# Fitting a helical minibinder to a GFA family protein

This site on a GFA family protein from Alphaproteobacteria posed a mixed chemical problem. Aromatic and aliphatic side chains lay among histidines, cysteines and charges of both signs, so a binder had to cover greasy surface without stranding polar groups away from water.

Target sequence: MRTGRCLCGSVRFAAEPRKPHIAACHCGMCRRWASGPFMAVHCRNVRFESDRHVRRFRSSDWAERGFCDRCGSTLFYHMLGSDEYGMAAGLFDDLKGLQFALQLYIDHKPDFYAFAQQTRTLTEADIVARNPGSK

The starting design was a minibinder of 81 residues, arranged in three helices.

Starting sequence: GEEEEEEELEELEKRMEKYMKNMKKFMFKRSKDKPDPKALEKIERMFQFFRNFMEEARNNKDGDEVADDILFHAMKIFEQQ

Predicted starting complex, target first:
């Protein structure tokens, strides 16, 4: 279990990372939302001390994105109908042991930034172009 | 070891199958109207990705350190369609 909070402290949570991994998503939706890549940890068993200031925006038919309605902090991506969250990595109180391991949509990353770490990367085609029985 | 990696892959596969079933139920339960055909196409492409990914993982018999991360975070890619 790891704890975290938004900038103003109105949202506090505990969450269990499924792996101690940070993934960055460079897609346009994430960049518009987080003002840069959305860097998150896949968690289960997410518990908010209070959800009074947790605001949710349904970003697709299967997911919602959360933010603090007082300070605007980006909080999470949530798979609807489940306890599976991508918690924003910068919210955790203690970052020790979290490893930057994956970048998604690397082919949509703008040229004005790059991470120095070498990570596994995936393009849109690596994910979207795969077909079952594509022969 | 190899035995632990196979057990981890089986657990991941079971979890992904559960997610796919729950997503379909949630989509129909949320709306009494017929689902948007474009949304159904997106989710079916995502399910095809999950199945292909799991099949490749089984055939390689190796654990992928970031398999869980890929399966979860890749859902955002299908939202862009």
């Amino acid at each position: 279990m790891r704890t975290g909070r938004c900038l103003c402290g109105s949202v506090r949570f505990a969450a269990e990372p499924r792996k101690p991994h940070i993934a960055a998503c460079h897609c346009g939706m994430c960049r518009r939302w987080a003002s840069g890549p959305f860097m998150a940890v896949h968690c289960r068993n997410v518990r908010f001390e209070s959800d009074r200031h947790v605001r949710r925006f349904r970003s697709s038919d299967w997911a919602e994105r959360g933010f603090c309605d007082r300070c605007g902090s980006t909080l999470f991506y949530h798979m609807l109908g489940s306890d599976e969250y991508g918690m924003a990595a910068g919210l955790f109180d203690d970052l020790k042991g979290l490893q930057f391991a994956l970048q998604l949509y690397i082919d949509h990353k703008p040229d004005f930034y790059a991470f120095a770490q070498q990570t596994r990367t995936l393009t849109e085609a690596d994910i979207v172009a795969r077909n079952p029985g594509s022969k | 070891g190899e035995e632990e990696e196979e057990e981890e892959l089986e657990e991941l596969e079971k979890r992904m199958e559960k997610y796919m079933k729950n997503m379909k139920k949630f989509m129909f339960k949320r709306s009494k109207d017929k689902p948007d055909p474009k949304a159904l196409e997106k989710i079916e492409r995502m399910f095809q990705f999950f199945r292909n990914f799991m099949e490749e993982a089984r055939n390689n018999k190796d654990g992928d350190e970031v398999a869980d991360d890929i399966l979860f975070h890749a859902m955002k890619i299908f939202e862009q369609q």

All structures and binding effects here were computed, not measured. A script chose the replacements, making each mutant from the best design so far, called the parent sequence.

## 1. D69H and Q81M

Swapping in D69H and Q81M was predicted to leave a much weaker binder. On binder helix 3, Asp69 had hydrogen-bonded to target His21, whereas histidine only rested against it. At the binder's tail, methionine gave up Gln81's hydrogen bond to target Glu124. Losing these polar pairings probably mattered, though their shares could not be separated.

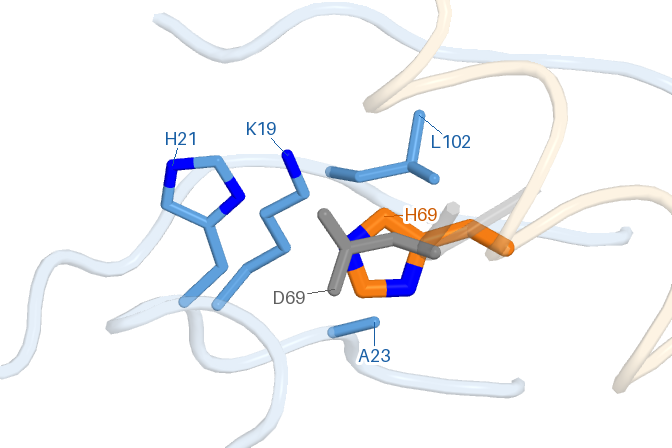
D69H, with the old side chain in gray, the new one in orange, and target Lys19, His21, Ala23 and Leu102 in blue. Throughout, dashed lines are the polar contacts of just the one model drawn; the description keeps to bonds found in a majority of the models.

## 2. V66T

The binder was modified through V66T, and its predicted affinity held steady. Val66, in the loop before binder helix 3, had leaned on target Arg120. Threonine, similar in size but carrying a hydroxyl, hydrogen-bonded to that arginine instead. The trade seemed even, and the parent sequence stayed.

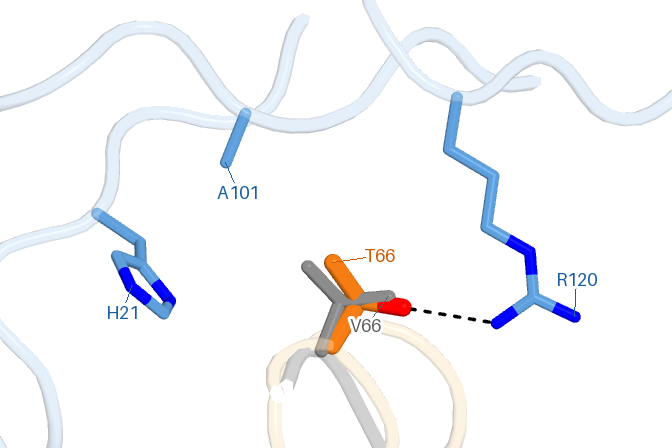
V66T beside target His21, Ala101 and Arg120.

## 3. E8D and R30K

The mutant with E8D and R30K roughly kept its computed affinity. Both positions on binder helix 1 lost steady contact with the target. The shorter Asp8 dropped a salt bridge to target Lys19, while Lys30 ended a like-charge encounter with target Arg58. These effects may have cancelled, or both may have been minor. Neither replacement was kept.

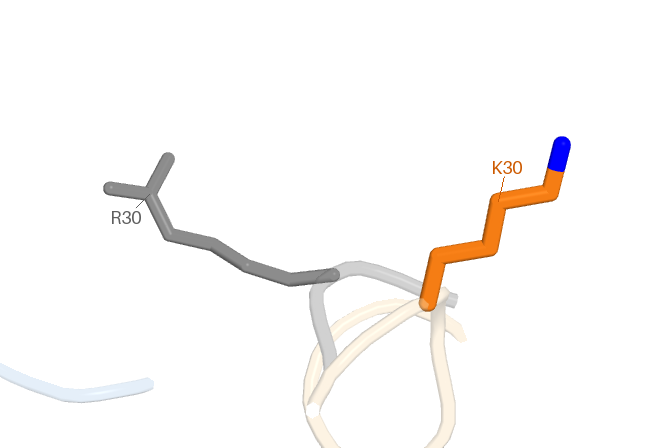
R30K, with the old binder laid onto the new pose and no target residue near enough to draw.

## 4. E79V

The E79V replacement hurt predicted binding and was discarded. From binder helix 3, Glu79 had hydrogen-bonded to target Ser60 and Tyr77 and formed a salt bridge with target Arg65. Valine managed only a backbone hydrogen bond with Ser60 and contact with target Trp62. This cluster of donors and positive charge apparently called for a carboxylate.

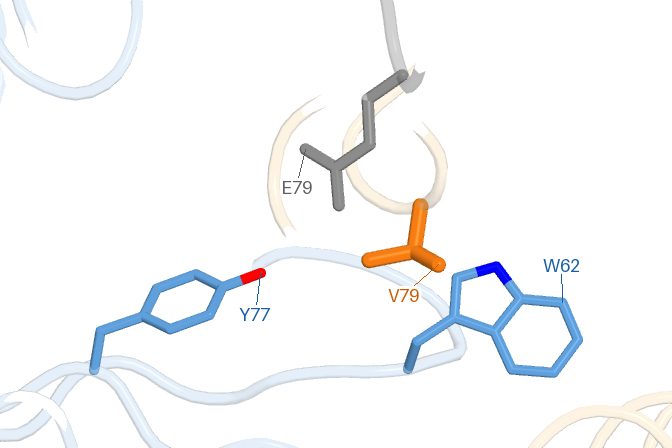
E79V near target Trp62 and Tyr77, with the old binder laid onto the new pose.

## 5. D64S

In the D64S mutant, the modelled interaction was about as strong as before. Serine removed the salt bridge between Asp64, in a binder loop, and target Arg120, and binder Val66 also let go of that arginine. Salt bridges that compete with water often contribute little, which might explain the tolerance. The parent sequence was unchanged.

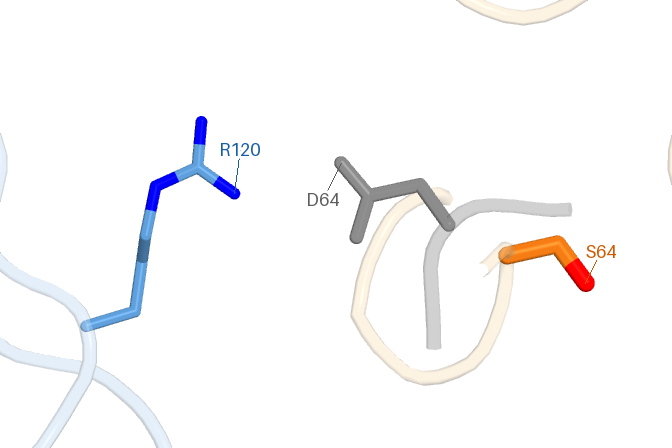
D64S beside target Arg120.

## 6. E7K and I77G

For the mutant with E7K and I77G, predicted affinity improved, and it became the parent sequence. Position 7 on binder helix 1 had no lasting target contact with either side chain. On helix 3, Ile77 had nestled against target Leu104, Tyr105 and Ile127, while glycine merely grazed target Cys27 and Tyr105. Elsewhere, binder Asn22 gained a hydrogen bond to the backbone of target Gly81.

Trading a hydrophobic side chain for glycine in a helix is usually costly. Here, less bulk may have let the helix settle more comfortably, although the charge reversal at position 7 could also have contributed.

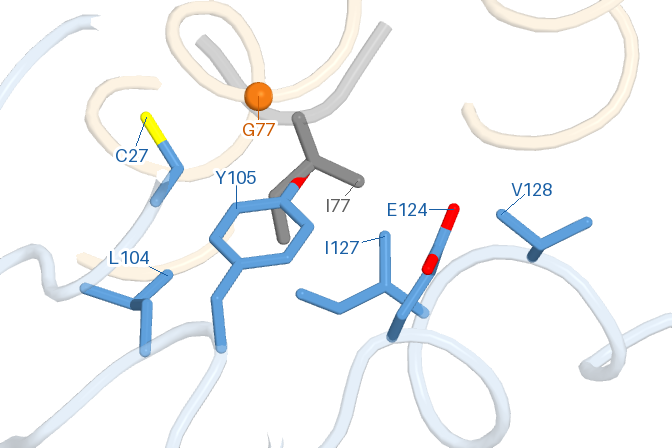
I77G among target Cys27, Leu104, Tyr105, Glu124, Ile127 and Val128.

## 7. R45Y and H73F

Introducing R45Y and H73F gave a binder predicted to be weaker, so both were dropped. On binder helix 2, Arg45 had only brushed target Glu124 and Val128, and tyrosine settled against the valine. On helix 3, Phe73 kept histidine's contacts with target Ala23, Ala40, His42 and Leu104 and added Gly86. However, binder Lys76 lost touch with target Phe38. The larger ring may have disturbed nearby packing, but this pair isolated neither replacement.

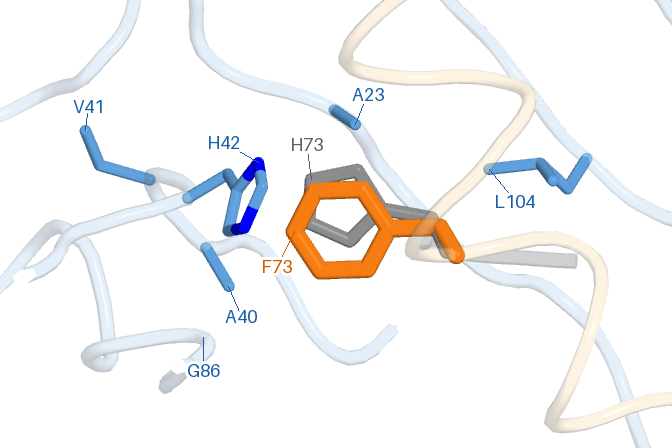
H73F among target Ala23, Ala40, Val41, His42, Gly86 and Leu104.

## 8. E56W

With the binder modified through E56W, computed affinity stayed about level. Glu56 on binder helix 2 had formed a salt bridge with target Arg130, whereas tryptophan lay against target Asn131 and Pro132. Aromatic rings often sit well on proline, but this arrangement offered no clear advantage and was not adopted.

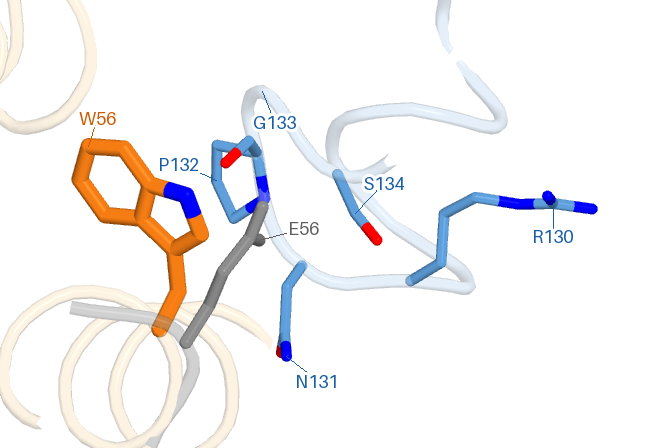
E56W along the target stretch from Arg130 to Ser134.

## 9. E56Q

The E56Q mutant also kept roughly the same predicted affinity. Glutamine lost the same salt bridge and only skimmed target Asn131. With so little gained in exchange, the result suggested that the bridge was dispensable. The parent sequence retained Glu56.

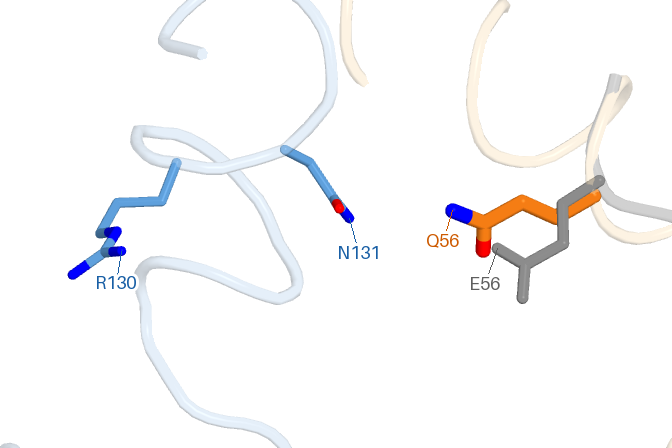
E56Q beside target Arg130 and Asn131.

## 10. F72E and Q80I

Together, F72E and Q80I severely hurt predicted binding and were rejected. On binder helix 3, Phe72 had been surrounded by target His42, Tyr77, Glu84, Tyr85 and Gly86. Further along, Gln80 had touched target Cys27 and Met29 and hydrogen-bonded to the backbone of Gly28.

The mutant could not be placed reliably on the target, so its contacts were unknown. Putting a carboxylate into an aromatic pocket beside another glutamate was a plausible cause, though Q80I might have shared the blame.

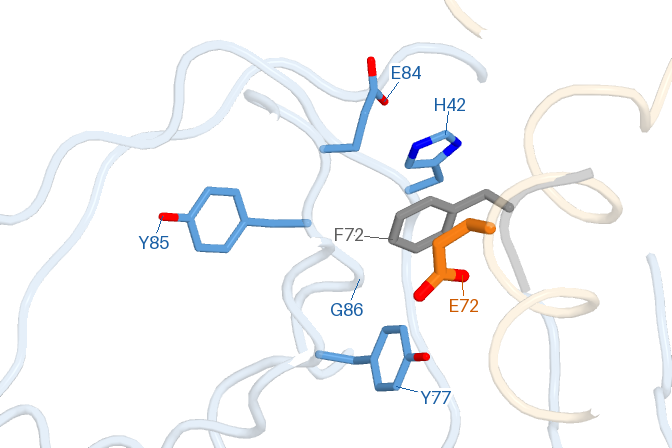
F72E with target His42, Tyr77, Glu84, Tyr85 and Gly86.

## 11. S31H

In the S31H mutant, the modelled interaction was strengthened. Ser31 on binder helix 1 had no regular partner on the target, but histidine reached far enough to hydrogen-bond to target Asp61. Binder Met27 and Arg30 also came to rest against that aspartate, so the longer donor seemed to secure this part of the helix to the target's loop. This mutant became the parent sequence.

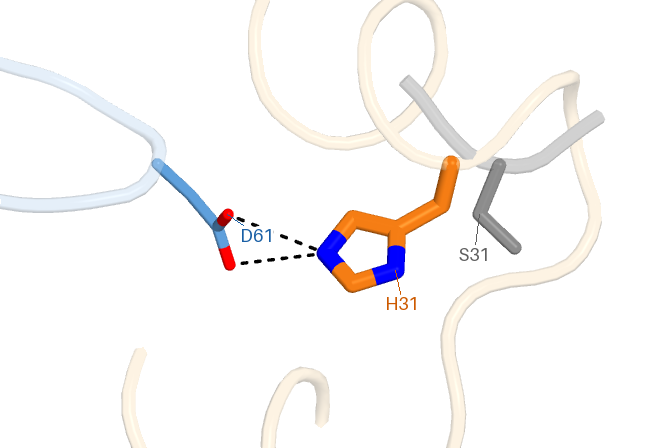
S31H beside target Asp61.

## 12. I70M

For the I70M mutant, predicted affinity declined, and isoleucine stayed. Both side chains reached from binder helix 3 to target Leu102 and Leu122, but in the mutant, binder Phe49, Asn52 and Glu56 lost interactions with target Arg130. Branched isoleucine may have fitted the leucines more firmly than flexible methionine, with consequences for neighboring helix 2.

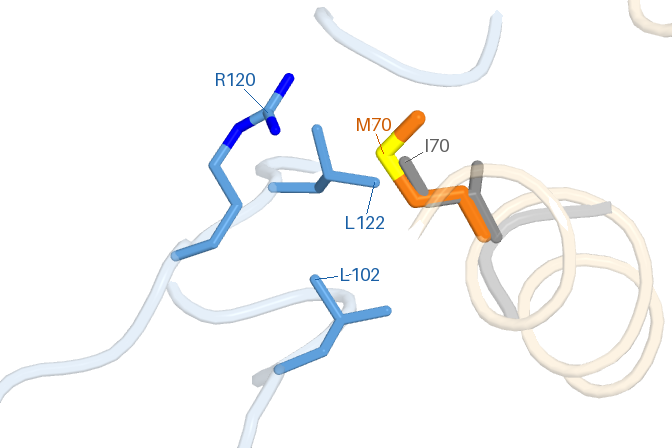
I70M near target Leu102, Arg120 and Leu122.

## 13. H73Y

Swapping in H73Y was predicted to weaken the binder, so it was not kept. Tyrosine preserved histidine's contacts from helix 3 and added hydrogen bonds to the backbone of target Ala40 and His42. Yet binder Lys76 left target Phe38 and approached the like charge of target Arg65, while binder Asp68 lost contact with target Arg18. Accommodating the bigger ring apparently cost more along the helix than the new bonds repaid.

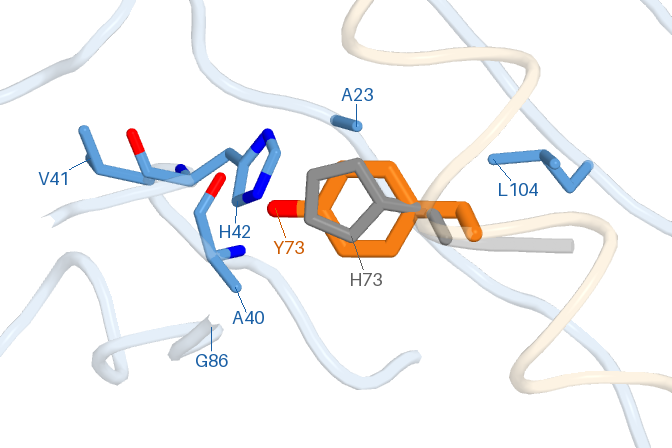
H73Y among target Ala23, Ala40, Val41, His42, Gly86 and Leu104.

## 14. R58K and H73F

The binder was modified through R58K and H73F, and its computed affinity fell. Position 58 on binder helix 2 made no persistent target contact before or after. Phe73 again reached target Gly86, and binder Lys76 and Asp68 lost the same contacts as with H73Y. Although R58K could not be excluded, the recurring pattern suggested that position 73 had little room for a larger ring. Neither replacement was carried forward.

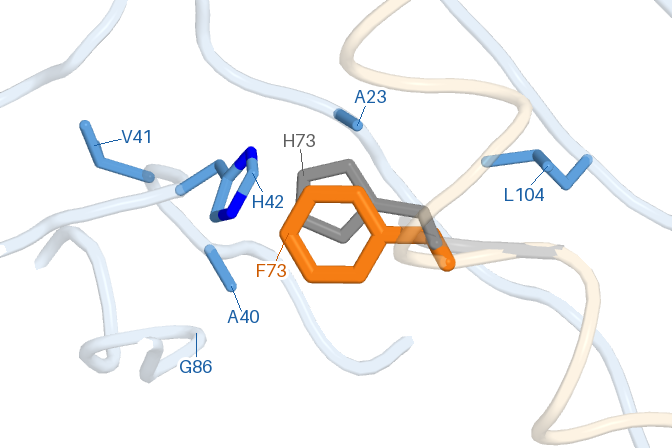
H73F with target Ala23, Ala40, Val41, His42, Gly86 and Leu104.

## 15. R15F and E55I

The mutant with R15F and E55I lost a great deal of predicted affinity and was set aside. On binder helix 1, Phe15 escaped arginine's like-charge contact with target Arg18 and still touched target Glu84. However, binder Tyr19 lost its hydrogen bond and packing with Glu84, and binder Met23 parted from target Met79. Position 55 on helix 2 had no stable target contact in either form. Disruption along helix 1 was a reasonable explanation, but an indirect effect of E55I remained possible.

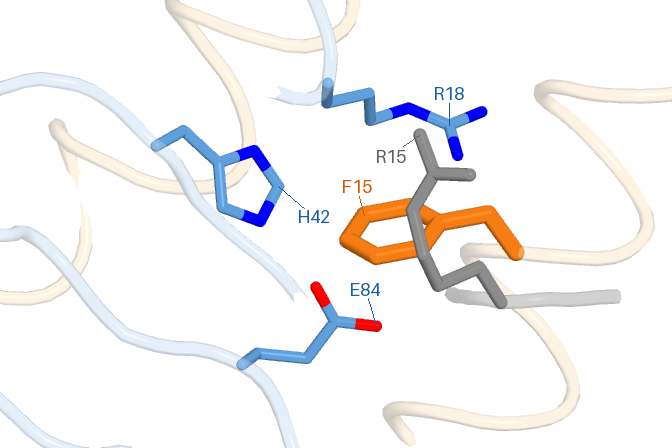
R15F near target Arg18, His42 and Glu84.

## 16. R45V

The R45V replacement hurt predicted binding and was dropped. Arg45 on binder helix 2 had only glanced off target Val128, and valine found no steady partner, so direct contacts explained little. Binder Asn52 did lose its hydrogen bond to the backbone of target Arg130, perhaps because valine, a poor helix former, unsettled helix 2.

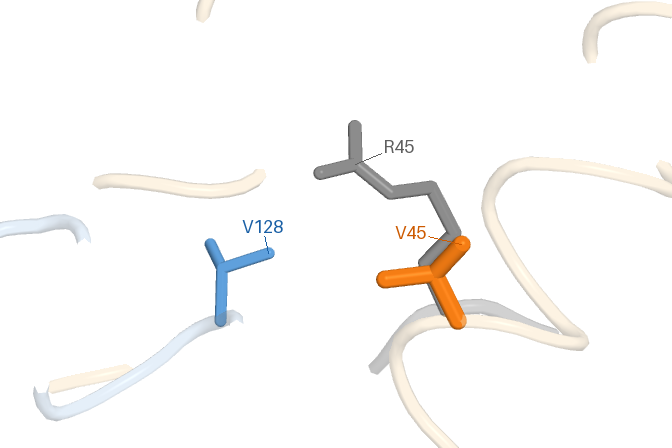
R45V beside target Val128.

## What the target wanted from a binder

The best design carried E7K, I77G and S31H. It was predicted to bind far better than the starting design, with a confidently modelled interface.

Final sequence: GEEEEEKELEELEKRMEKYMKNMKKFMFKRHKDKPDPKALEKIERMFQFFRNFMEEARNNKDGDEVADDILFHAMKGFEQQ

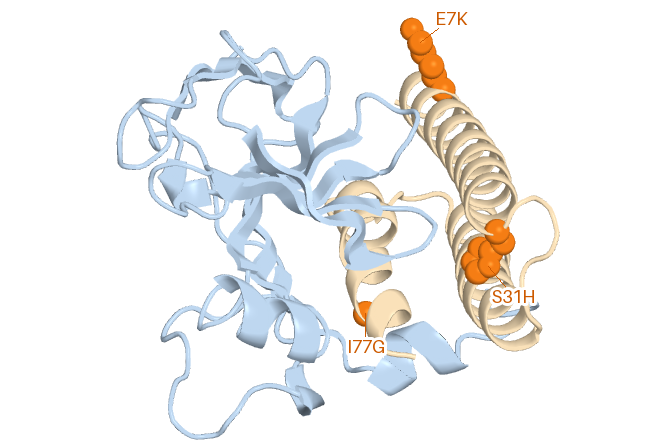
The final complex, with the target in pale blue, the binder in pale orange, and the side chains that differ from the start as orange spheres.

Binder helix 3 carried the heart of the interface. There, the predictions favored branched Ile70 against the target's leucines, compact His73 against its strands, and the Glu79 carboxylate among target Ser60, Arg65 and Tyr77. Paired replacements gave less certain support for a hydrogen-bond acceptor at binder position 69, an aromatic ring at 72 and minimal bulk at 77.

On the binder's other helices, the predictions favored histidine at 31 to reach target Asp61, arginine over valine at 45, and probably an undisturbed bond from Tyr19 to target Glu84. The salt bridges from binder positions 56 and 64 appeared optional. The predictions argued against larger rings at 73, valine at 79, methionine at 70 and, more tentatively, a negative charge at 72. They also cautioned against counting a new contact as a gain when it came at the expense of its neighbors.